# A nanobody against a large polyvalent protein-associated domain

The starting design is a 122-residue nanobody that sits against a helix of its target, a large polyvalent protein-associated domain-containing protein from Eubacteriales.

Target: MEGMFLPVLSHFQNENIWIASDGKLRYQVSPVTVEKEDGTKEELLIGETWEGPWSREFSEIEAVEEFPMTDDGIEELRAWLILESMDINARPDKSLEENMARREAAIQARKDAENKEEEGN

Starting design: DVQLVESGGGSVQAGGSLRLSCAASGRTSGIKIRAWFRQAPGKEREFVVAIVPSSGYSSYADSVKGRFTISVDNAKDTVYLQMNSLKPEDTAVYYCAAIVLDPDTGDLEVYWGLGTQVTVSS

Structure prediction before any mutation:
């Protein structure tokens, strides 16, 4: 099993995202800066996972985790991605018909969420 | 360079419980993930649960959520699988696995135990 590749810390410190796959796993790692109450800034990595084959916007995000933007944080994120990959890659392969239905369901779910926000306003 | 020894398998009636253990020995410091898989007769090996021992992150197959619980004793390099509300469908050989990251190459190696039989009769 090849290791779960992640770019070096400077990639994320330069505000670049990383989008990749491992078999059925799809994932995105995004740098985020959060301002604390005392005015200092905290830099984080946000990991998101889903089952392919579609891109993030056409998929249901299954897991989201935060990690510090440090070398140790990248290694914890890597371990988390390996765990998520084991889960997702253990699933049976889906047919194209099944995956098209999943894509349409994800699109509809996002439309429904937008409509509920408008109703609640 | 990692040896895994499972224990705790056996026979139980449906609705019963079993607790599996998997002790790791050898070069255990590089282990990043501990996991359980199972293989029923005539089926392919399937994922049951995995855990990241350093953080406690875990993920369960849908078929066992709410019934199975993984835990880790890091001092003993041992993982446990508490299996409750067992069903005949849970009958399988259960294998523990350890995933080791080579810090120099970034490659992963997977080590497997020999498996322990779990039989759930109706």
């Amino acid at each position: 099993m090849e290791g779960m590749f992640l770019p070096v810390l400077s990639h994320f410190q330069n505000e670049n995202i990383w989008i990749a796959s491992d078999g059925k796993l799809r994932y995105q790692v995004s740098p985020v800066t959060v301002e604390k109450e005392d005015g200092t800034k905290e830099e984080l990595l946000i990991g998101e996972t889903w089952e392919g084959p579609w891109s993030r916007e056409f998929s249901e995000i299954e897991a989201v985790e935060e990690f510090p933007m440090t070398d140790d944080g990248i290694e914890e994120l890597r371990a988390w991605l390996i765990l998520e990959s084991m889960d997702i890659n253990a699933r049976p392969d889906k047919s194209l018909e099944e995956n098209m239905a999943r894509r349409e369901a994800a699109i509809q779910a996002r439309k429904d969420a937008e409509n509920k926000e408008e109703e609640g306003n | 360079d990692v040896q895994l020894v499972e224990s705790g398998g056996g026979s139980v009636q449906a609705g019963g419980s079993l607790r599996l253990s998997c002790a790791a020995s050898g070069r255990t410091s590089g282990i990043k993930i501990r996991a359980w898989f199972r293989q029923a007769p005539g089926k392919e090996r399937e994922f049951v649960v995995a855990i990241v021992p350093s953080s406690g992150y875990s993920s369960y197959a849908d078929s066992v959520k709410g019934r199975f619980t993984i835990s880790v004793d890091n001092a003993k390099d041992t993982v446990y699988l508490q299996m409750n509300s067992l069903k005949p469908e849970d009958t399988a050989v259960y294998y523990c696995a350890a995933i080791v990251l080579d810090p120099d190459t970034g490659d992963l190696e997977v080590y497997w135990g020999l498996g322990t039989q779990v039989t759930v009769s109706s």

All structures and outcomes here are computed predictions, and none comes from an experiment. Residues are numbered sequentially along each chain, without an antibody scheme.

The binder's I33, F37, F47, A50, V52 and I99 cover a largely hydrophobic strip of the target: A79, I82, L83, M86, D87 and A90. Alongside, binder S54 and S59 hydrogen-bond to target E76 and D87, respectively. Each mutant is built from and compared with the reference, the best design so far. Replaced residues always belong to the binder, and the partners they touch to the target.

## CDR2 and CDR3 along the helix

The first mutant pairs Y57→V with I99→W. Y57 lies against E65, F67 and W80, and I99 against M86. The pair likely disfavors complex formation and is dropped. W99 still meets M86, but V57 only grazes the target, suggesting that valine is too short here.

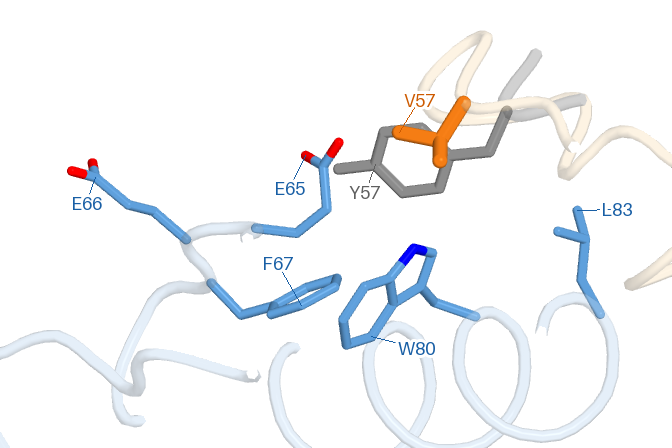
Y57→V near target E65, F67 and W80, with the old side chain gray, the new one orange and target residues blue. In every panel, a dashed line is a polar contact in that particular model; the text counts only contacts that most of the models share.

Next come V52→L, Y57→W and L108→V. V52 touches A79 and L83, Y57 its patch around W80, and L108 the target's N-terminus and I82. The predicted interaction is greatly strengthened, and this becomes the reference. L52 adds W80, W57 trades F67 for A63 and L83, and V108 keeps only M1. Fuller hydrophobic coverage around W80 may help, though no replacement is isolated.

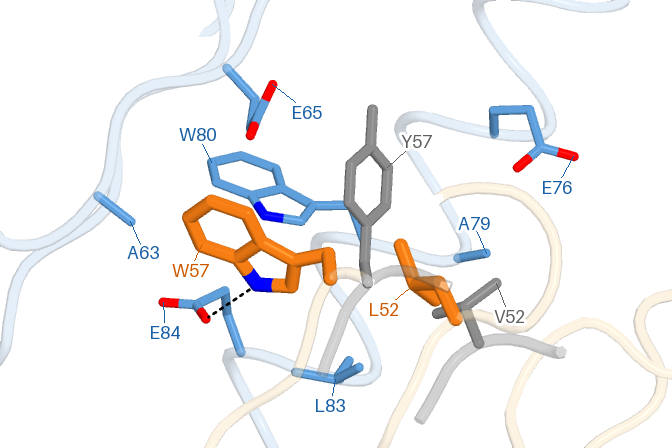
Y57→W and V52→L beside target A63, E65, A79, W80 and L83.

S54→D, S59→D and L101→Y alter both hydrogen-bonding serines and a leucine touching R78, A79 and I82. We'd expect binding on par with the reference, which stays. The pose shifts and Y101 hydrogen-bonds to E75, while neither aspartate keeps its serine's bond. Carboxylates are poor partners for E76 and D87, so gains and losses may cancel.

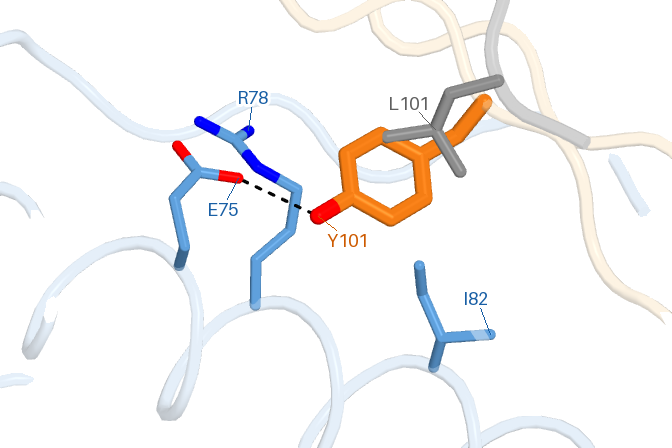
L101→Y near target E75, R78 and I82, with the old binder laid onto the new pose.

With W57→R and L101→I, the outgoing tryptophan touches A63, E65, W80 and L83, and the leucine R78, A79 and I82. The prediction is a gain in affinity, and both carry forward. R57 rests against F67 and W80, forms a salt bridge with E65 and hydrogen-bonds to the E66 backbone, while I101 retains A79 and I82. Arginine plausibly suits this patch by offering a long stem to the rings and a positive tip to the acid.

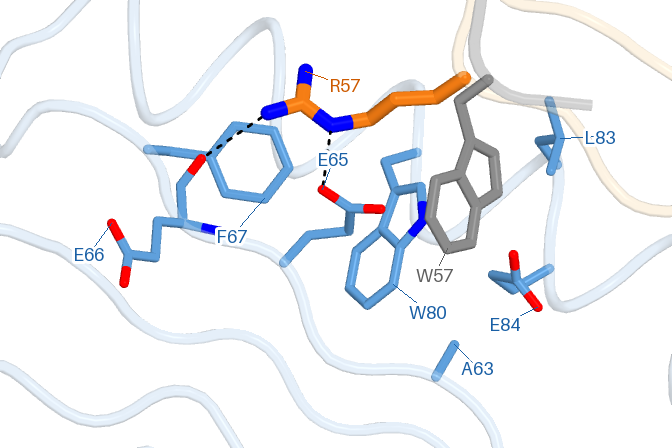
W57→R among target E65, E66, F67 and W80.

L52→A and I99→L change the residues covering A79, W80 and L83, and nearby M86. They likely leave complex formation unaffected, and the reference stands. L99 keeps M86, but A52 only brushes L83. A new hydrogen bond from binder S59 to the L83 backbone may compensate.

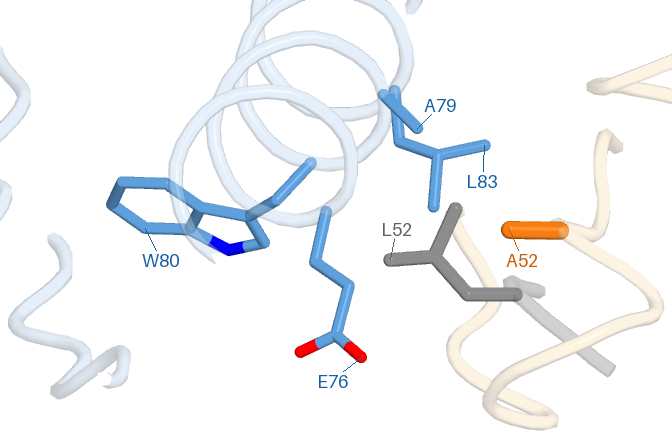
L52→A opposite target A79, W80 and L83.

## The hydrophobic strip and its neighbors

Now take I33→T, S58→A and I101→R. Both isoleucines touch A79 and I82, I33 also meets L83, and S58 skims L83 and E84. The modelled interaction is greatly weakened, so the mutant is set aside. T33 retains only faint contact, A58 has no stable partner, and R101 sits beside the positive R78. Lost hydrophobic contact and charge repulsion are both plausible causes.

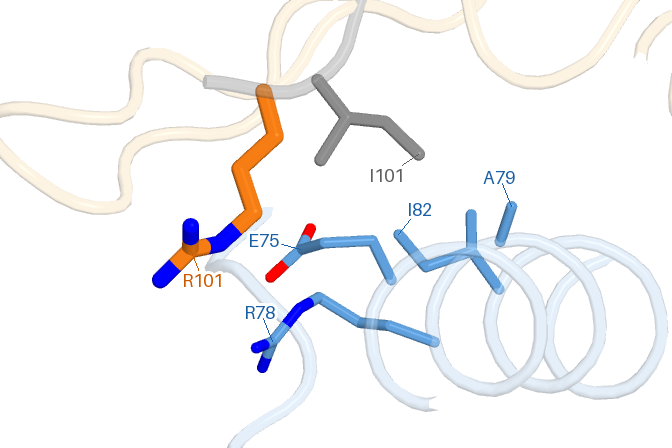
I101→R near target E75, R78, A79 and I82.

I33→V, A35→L and S59→I modify that same CDR1 isoleucine, an alanine just reaching M86, and the serine bonded to D87. We'd expect much weaker binding than the reference's, and none is kept. L35 and I59 both contact M86, but V33 loses I82, the D87 hydrogen bond disappears, and binder F47 leaves D87 and A90. The added bulk apparently cannot make up for the contacts lost.

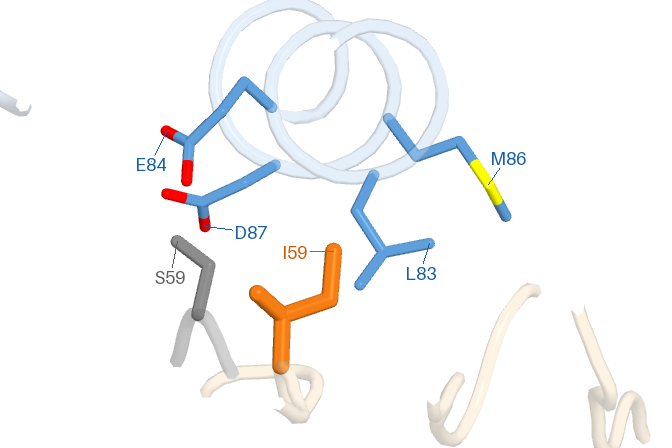
S59→I beside target L83, M86 and D87.

L52→I and R57→K concern the leucine over A79, W80 and L83 and the arginine paired with E65. Predicted affinity shows no real difference, so the reference remains. I52 keeps the same partners, and K57 keeps F67 and the salt bridge while losing W80 and the E66 bond. That backbone bond therefore seems dispensable.

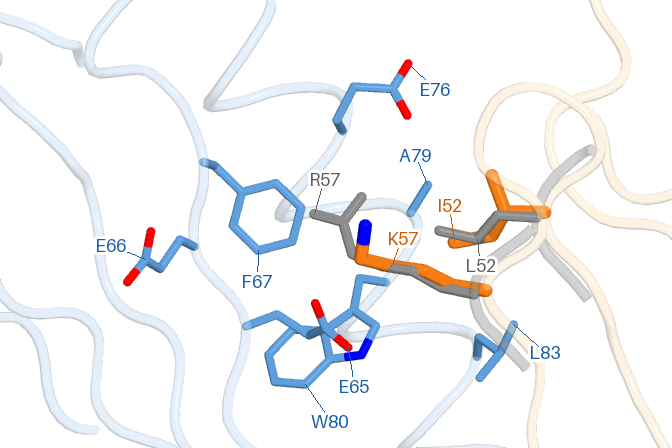
R57→K and L52→I with target E65, F67, A79, W80 and L83.

A50→L and I99→F enlarge residues touching L83 and M86, respectively. Together they likely disfavor complex formation strongly and are discarded. The binder cannot be placed reliably, so no contacts explain the result, although crowding against the helix is a reasonable guess.

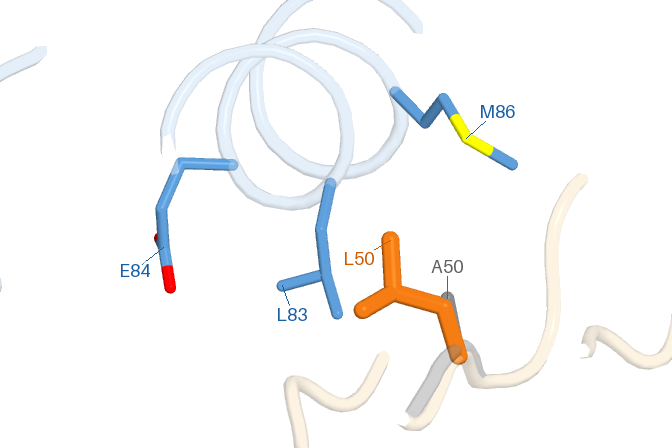
A50→L near target L83, E84 and M86, with the mutant laid onto the earlier design's pose.

I33→V, L52→Y and I99→V involve residues that together cover A79, W80, I82, L83 and M86. The computed interaction is much weaker, and the reference holds. In a shifted pose, Y52 reaches F67, E76 and W80, V33 loses I82, and V99 moves to A79, I82 and L83. Binder F47 loses M86 and A90. The tyrosine ring may be drawing the binder out of register with the strip.

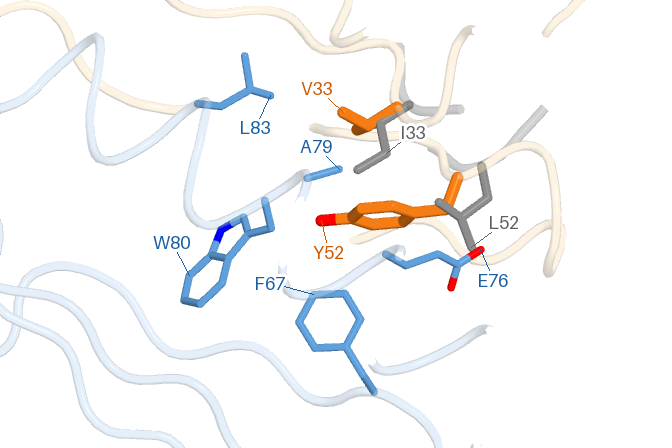
L52→Y and I33→V near target F67, E76, A79, W80 and L83, with the old binder laid onto the new pose.

Consider I33→F with D107→Y. I33 sits on A79, I82 and L83, whereas D107 hardly reaches G3. The prediction is a large loss in affinity, and neither is retained. No dependable pose emerges to explain this, though phenylalanine may be too bulky for the space isoleucine fills.

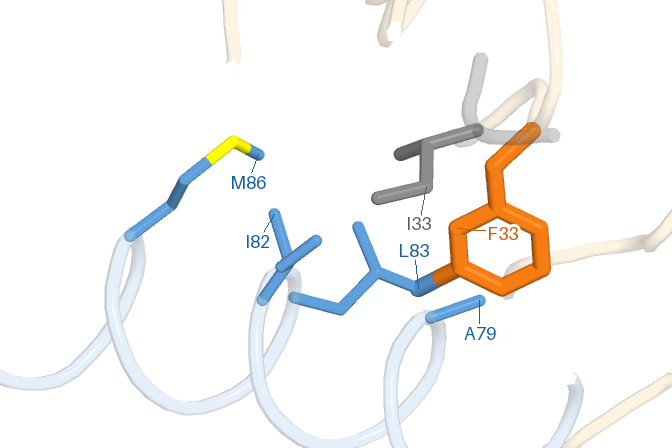
I33→F facing target A79, I82, L83 and M86.

## The CDR3 edge and the CDR2 face

R57→L and G106→N replace the arginine that engages E65, E66, F67 and W80 and a glycine lightly touching G3, M4 and R78. We'd expect stronger binding, and this mutant becomes the reference. L57 contacts E65, F67 and W80 without a salt bridge, while N106 lies against R78 and hydrogen-bonds to it. Nonpolar contact thus seems sufficient at 57, although the gain could come from either replacement.

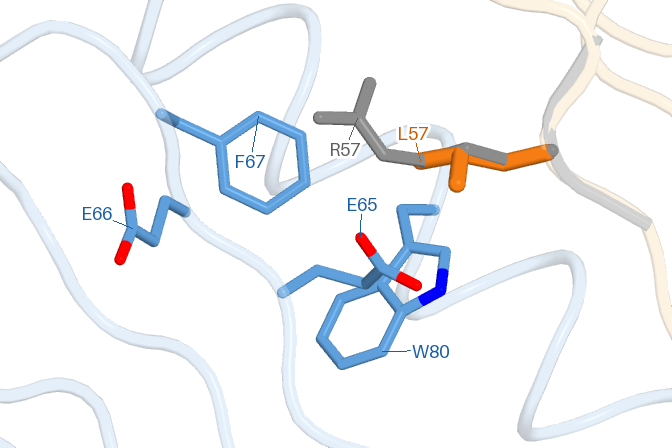
R57→L beside target E65, E66, F67 and W80.

Before K32→Y, S54→Y and V108→H, K32 grazes A79, S54 bonds to E76, and V108 brushes E2 and I82. The combination likely disfavors complex formation strongly and is dropped. Y32 settles against A79 and I82, H108 only skims I82, and Y54 finds no lasting partner. Losing the E76 bond may contribute, but the S54→D mutant lost it without a net penalty, so the contacts do not fully explain this.

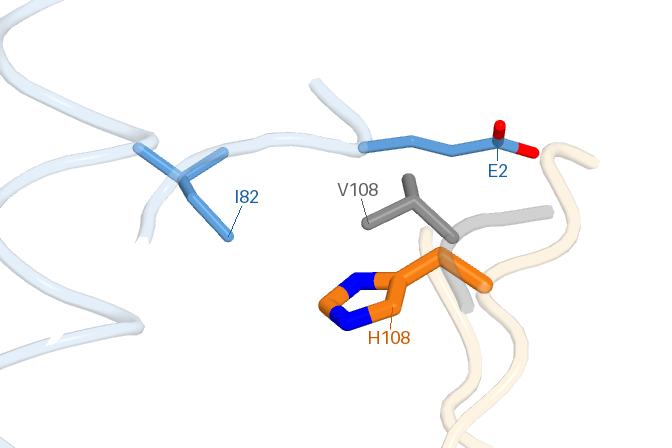
V108→H near target E2 and I82.

A50→S, L52→I and S58→D all lie in CDR2, where A50 touches L83, L52 covers A79, W80 and L83, and S58 skims L83 and E84. The predicted interaction is greatly weakened, leaving the reference in place. The contacts offer little explanation, changing only in that S50 adds M86. Since I52 is tolerated in an earlier mutant, suspicion falls on a hydroxyl against the hydrophobic strip or an aspartate near E84.

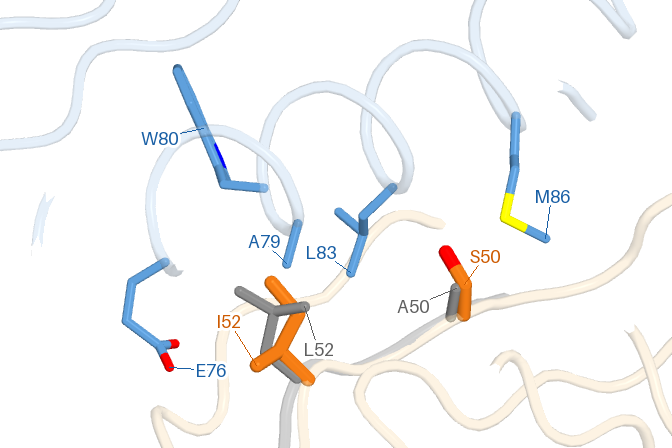
L52→I and A50→S opposite target A79, W80, L83 and M86.

L52→F and N106→L replace that same leucine and the asparagine bonded to R78. The prediction is a large loss in affinity, and neither is adopted. L106 touches E75, with a backbone hydrogen bond to R78. The pose shifts, F52 meets F67, E76 and W80, and binder F47 again loses M86 and A90. The resemblance to the Y52 mutant suggests that a ring here displaces the binder.

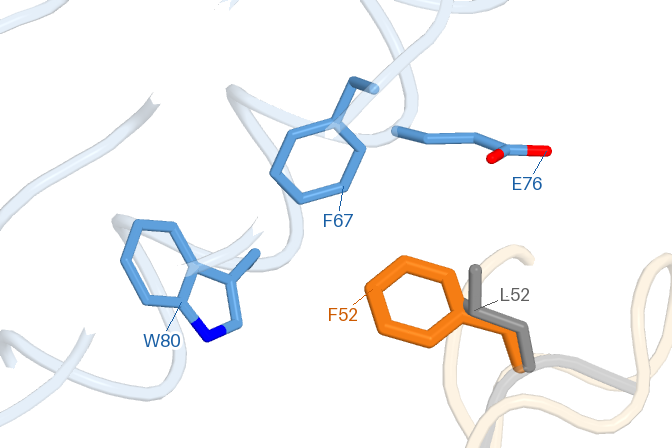
L52→F near target F67, E76 and W80, with the old binder laid onto the new pose.

## The whole interface

The best design overall carries V52→L, Y57→L, L101→I, G106→N and L108→V. It is predicted to bind far better than the start, with a confidently modelled interface.

Final design: DVQLVESGGGSVQAGGSLRLSCAASGRTSGIKIRAWFRQAPGKEREFVVAILPSSGLSSYADSVKGRFTISVDNAKDTVYLQMNSLKPEDTAVYYCAAIVIDPDTNDVEVYWGLGTQVTVSS

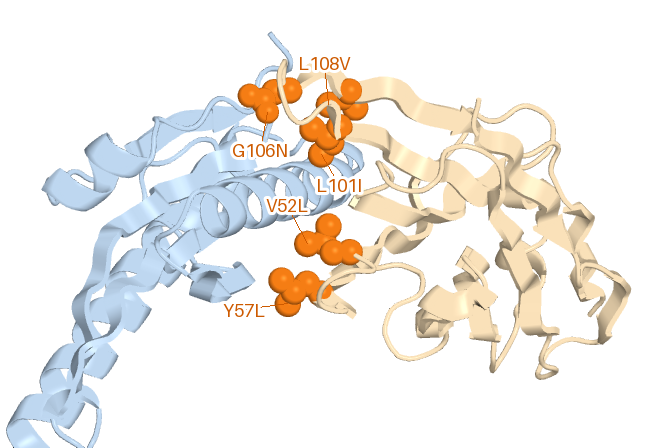
The final complex, with the target pale blue, the binder pale orange and side chains that differ from the start as orange spheres.

Because every mutant combines replacements, the preferences at single positions are inferences. The predictions favor a closely fitted hydrophobic surface over the target helix: binder I33 and I101 around I82, a small A50 on L83, and F37, F47 and isoleucine or leucine at 99 on M86. Position 52 does best with an aliphatic side chain, and 57 with one long enough to reach the E65, F67 and W80 patch, whether leucine, arginine or lysine. At the rim, the favored design uses neutral hydrogen-bonding residues, with binder S54, S59 and N106 meeting target E76, D87 and R78.

The predictions argue against aromatic rings at 52 or 99, shrinking or enlarging I33, added bulk or polarity at 50, and a positive charge at 101 beside the target's R78.